Client: The target is segregation and condensation protein B from Peptoniphilaceae.

Target sequence: MDNEKIKSIIEGILFAWADPVNITDLSKVLEVSPNKIRELILAMQDDYEQEERGLRILQVNESFQLSTKPENYDYISEFVSTKNKKNLSNASLETLSIIAYKQPVTKIEVEEIRGVKCDSSIRALIELGLIEITGQLNKIGRPNIYETTEEFLKKFGLKSIDDLPAIEDENQLKINFLEEQ

Starting binder: EDEDEDEEDYENMTPDQKKKRLLALQAMMLLLSKAEKYLKENGGISRDEASLGAMAKKRIKRLYSIYKKIKQ

Consultant: Every structure and binding outcome here is a computed prediction, not a measurement.

Client: What happens with the binder mutations L31Q and K34V?

Consultant: Predicted binding is reduced, so the start remains the working design. In binder helix 2, L31 lies against the target's S97, Y101 and F156, and K34 against its L158. The variant cannot be placed reliably on the target. A polar glutamine may suit that aromatic patch poorly, but either mutation could be responsible.

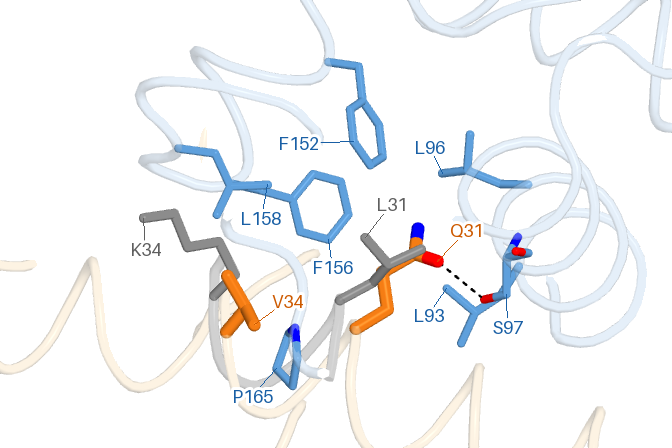
L31Q and K34V near target S97, F156 and L158, with old side chains gray, new ones orange and target residues blue. Throughout, dashed lines are the polar contacts of just the one model drawn; the text follows the consensus of the predictions, so the two can differ.

Client: What about D6T with E49L?

Consultant: Predicted binding is essentially unchanged, and neither is kept. T6 loses a glancing contact with target R114, while L49 trades a faint touch on target N87 for packing against K155, with no evident net benefit.

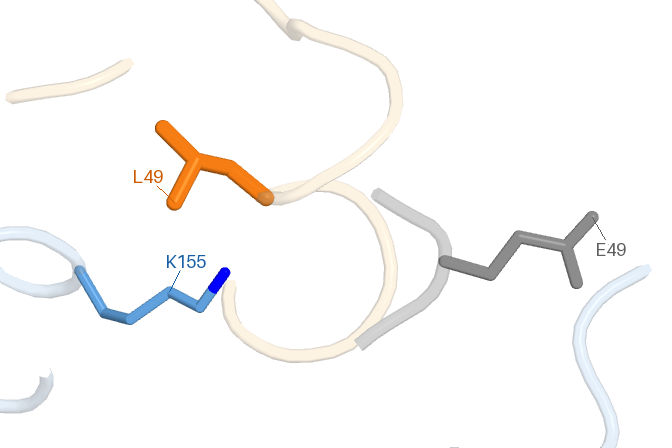
E49L beside target K155, with the old binder overlaid on the new pose.

Client: And I45A?

Consultant: The modelled interface improves, making this the working design. I45, in the binder loop between helices 2 and 3, rests on target Y73, I76 and S77, whereas alanine makes no lasting contact. Lost contacts don't explain a gain, though the loop may settle more easily without the bulk.

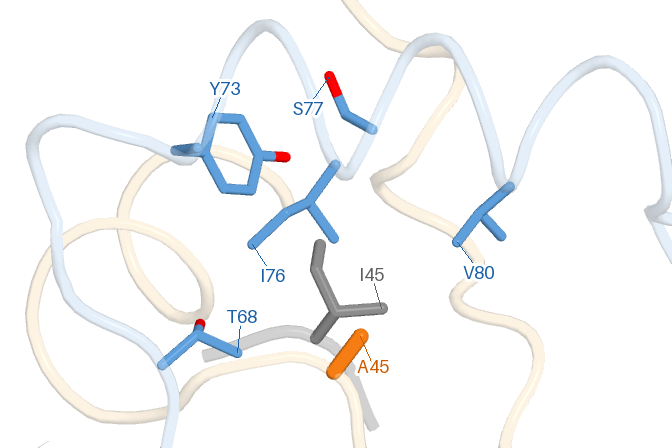
I45A near target Y73, I76 and S77.

Client: How does A27I fare?

Consultant: It scores below the working design and is dropped. Alanine sits against target Y101; isoleucine also reaches S97, I98 and I167. However, the binder's L31 loses Y101 and its M28 loses target N90, suggesting that the larger side chain crowds its neighbours.

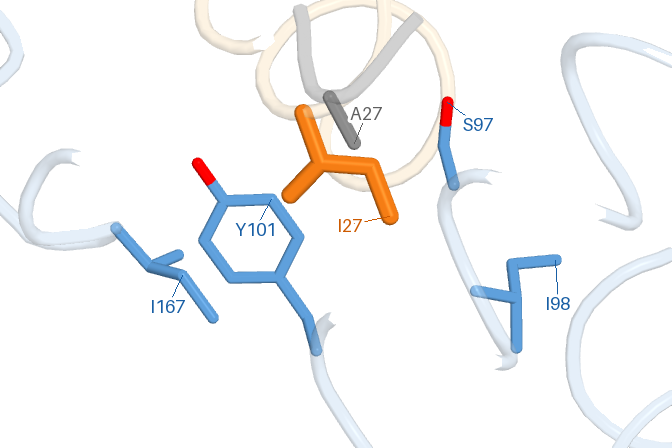
A27I among target S97, I98, Y101 and I167.

Client: What do G44V and M55D do together?

Consultant: This variant is more likely to bind, by the model, and both carry forward. The backbone of G44 hydrogen-bonds to target S67. V44 bonds backbone to backbone with target T68 and packs against T68 and Y73, plausibly anchoring the loop. In binder helix 3, D55 keeps methionine's contact with target N87 but gives up S81. Their contributions can't be separated.

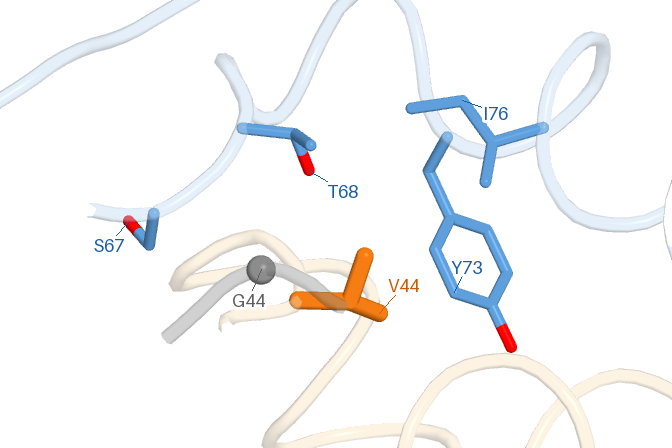
G44V beside target S67, T68 and Y73.

Client: And A24V with L63F?

Consultant: Predicted binding is improved, so both join the working design. V24 retains alanine's contact with target E94 and adds I98. Where L63 only grazes target N90, phenylalanine lies against both N90 and L93. Each plausibly buries more hydrophobic surface, although neither is tested alone.

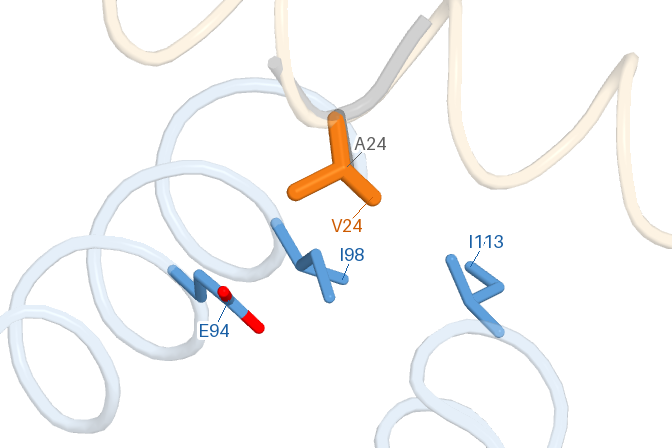
A24V near target E94, I98 and I113.

Client: What about A27G plus F63R?

Consultant: That is expected to be a weaker binder, so A27 and F63 stay. Glycine lacks the methyl group that meets target Y101 and tends to destabilize helices. R63 hydrogen-bonds to target N90 but abandons L93. Losing either nonpolar contact could account for the decline.

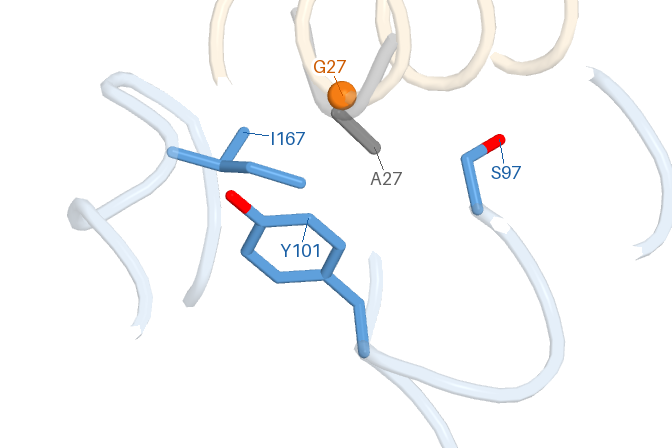
A27G facing target S97, Y101 and I167.

Client: How does R21Y compare?

Consultant: It scores level with the working design and is not adopted. Arginine's salt bridge to target E94 gives way to a marginal tyrosine contact, so that charge pair appears dispensable.

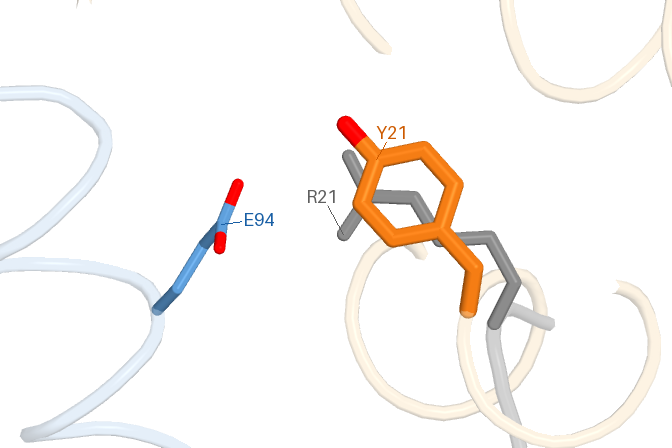
R21Y beside target E94.

Client: And D2F with L30V?

Consultant: The modelled interface holds steady, and the working design stays. Position 2 goes from no stable contact to brushing target A91. L30 touches target P165 and I167, while the shorter valine holds only P165, so a smaller hydrophobic residue seems tolerable.

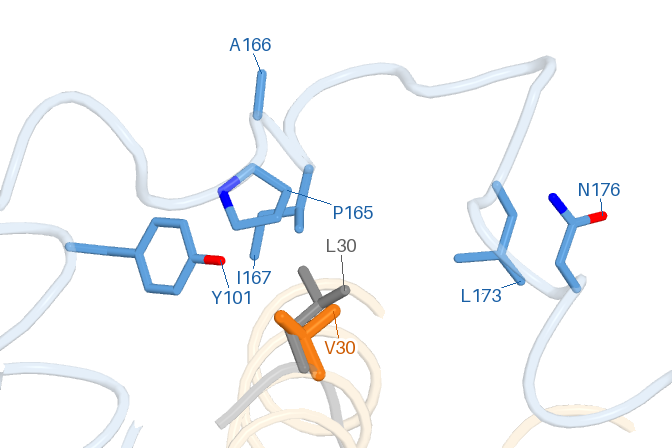
L30V near target P165 and I167.

Client: What does G43L do?

Consultant: The modelled interface deteriorates, so glycine remains. G43 skims target S67, T68 and P70. Leucine reaches target I76, but the binder shifts, and its N42 and V44 lose their backbone hydrogen bonds to S67 and T68, respectively. Glycine probably permits a loop shape that aligns those bonds.

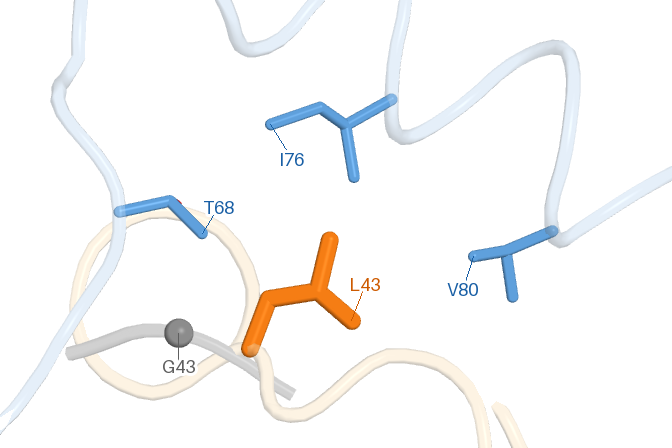
G43L near target T68, I76 and V80, with the old binder overlaid on the new pose.

Client: What about L30D and G53R?

Consultant: This variant is far less likely to bind, by the model, and is discarded. D30 keeps target P165 but loses I167, putting a charge on a nonpolar patch. G53's backbone hydrogen bond to target Y73 is replaced by an arginine bond to the backbone of target K155, and the binder's V44 and A54 lose packing on Y73 and S77. Buried charge, added bulk or both may be responsible.

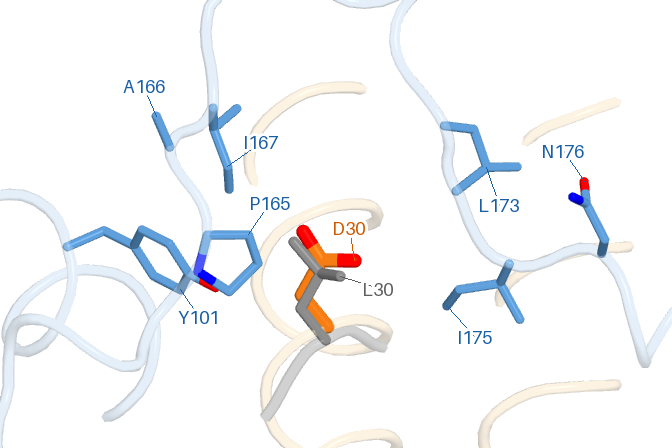
L30D near target Y101, P165 and I167.

Client: And S51I?

Consultant: It is expected to be a stronger binder and becomes the working design. Serine contacts target K85, while isoleucine spans V80, K85 and K86, probably using the lysines' hydrocarbon stems as a greasy surface. Nearby, the binder's L52 backbone and K58 gain hydrogen bonds to target N87 and N84, respectively.

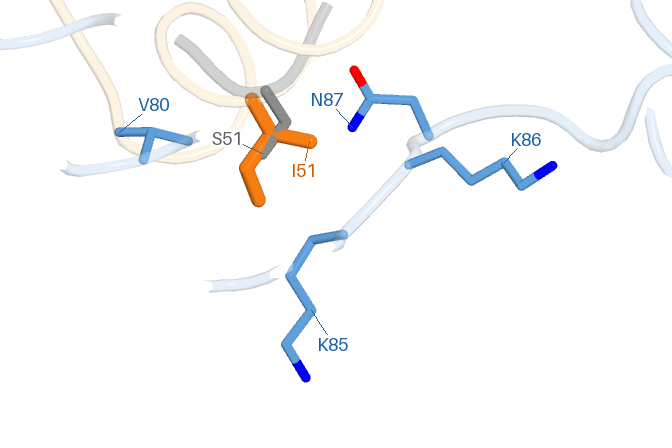
S51I among target V80, K85, K86 and N87.

Client: How does R21W fare?

Consultant: Predicted binding is about the same, so arginine stays. Tryptophan leans on target E94 in place of the salt bridge. As with tyrosine, the positive charge seems unnecessary.

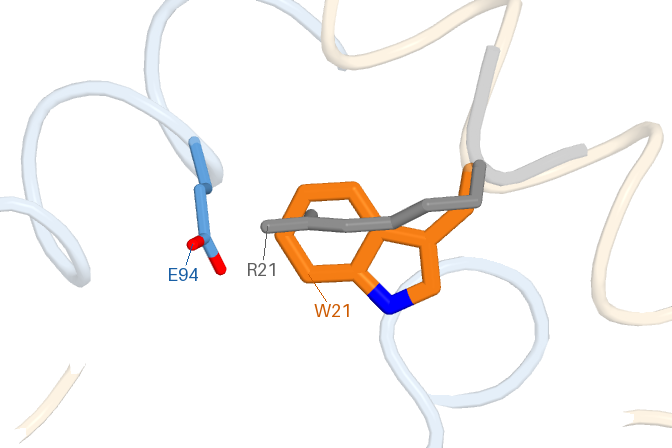
R21W beside target E94.

Client: What happens with L31N and R59Y?

Consultant: The pair scores below the working design and is set aside. L31 nestles against target F152 and F156; asparagine instead bonds to the F156 backbone and touches L158, L164 and P165. Y59 meets target L93 but forfeits arginine's hydrogen bonds to N90 and the L88 and S89 backbone. The binder shifts, with its V24 and M28 leaving target E94. Both variants with a polar residue 31 fare worse, which suggests a hydrophobic preference, though each carries another mutation.

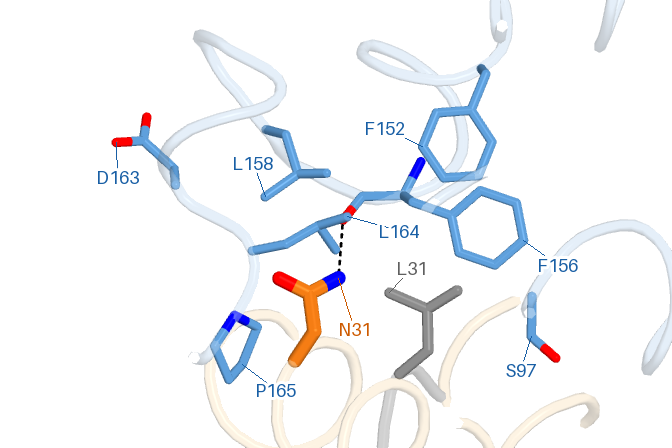
L31N near target F152, F156, L158, L164 and P165.

Client: And N42S?

Consultant: By the model, it is about as likely to bind, and N42 is retained. Both residues hydrogen-bond to target R56 and S67 through their backbone, which presumably explains why the side chain matters little.

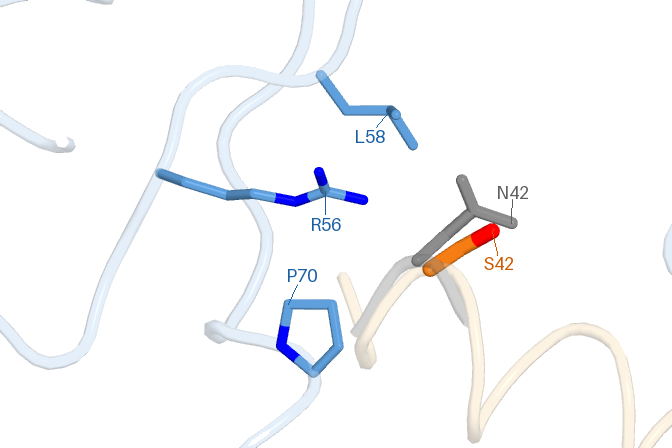
N42S near target R56, L58 and P70.

Client: What about L23V with V24H?

Consultant: Predicted binding is reduced, and neither is kept. Position 23 switches from target L173 to I167. H24 still touches target I98, adds I113 and replaces valine's packing on E94 with a hydrogen bond. A larger, polar ring may fit less well there, or the loss of L173 may matter; the contacts don't settle it.

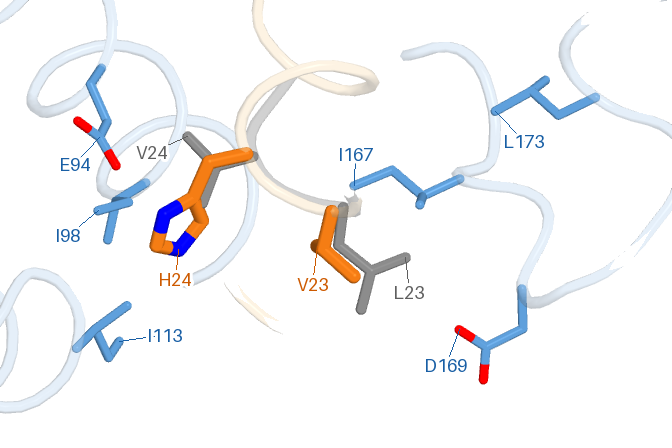
L23V and V24H near target E94, I98, I113, I167 and L173.

Client: Which design ranks highest overall?

Consultant: The one carrying A24V, G44V, I45A, S51I, M55D and L63F. It scores far above the start, with a confidently predicted interface.

Its sequence: EDEDEDEEDYENMTPDQKKKRLLVLQAMMLLLSKAEKYLKENGVASRDEAILGADAKKRIKRFYSIYKKIKQ

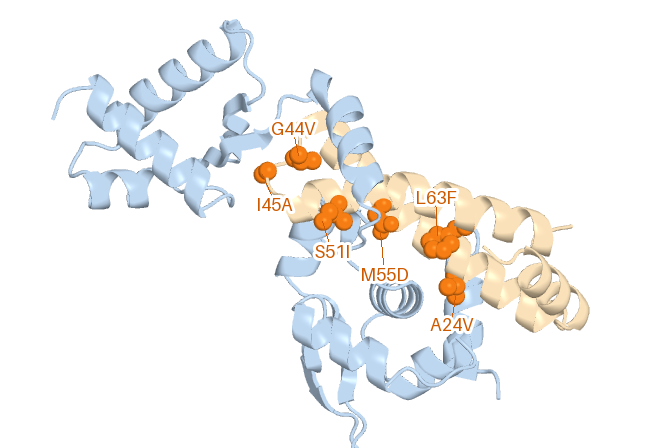
The whole final complex, with the target pale blue, the binder pale orange and side chains that differ from the start as orange spheres.

Client: What does this target want from a binder?

Consultant: The predictions favor a nonpolar face on helix 2, sized to fit: valine at 24 against target I98, alanine at 27 against Y101, a hydrophobic residue at 30 against P165, and leucine at 31 against F152 and F156. In the binder's loop they favor glycine at 43, valine at 44 and a small residue at 45, with backbone hydrogen bonds to target S67 and T68. On helix 3 they favor isoleucine at 51 against target V80, K85 and K86, arginine at 59 bonding to L88, S89 and N90, and phenylalanine at 63 against L93. Binder positions 21 and 42 tolerate the substitutions tried.

The clearest things to avoid are bulky side chains at binder positions 27, 43 and 45. Paired mutations also argue, less firmly, against polar or charged residues at 24, 30, 31 and 63, glycine at 27 and arginine at 53.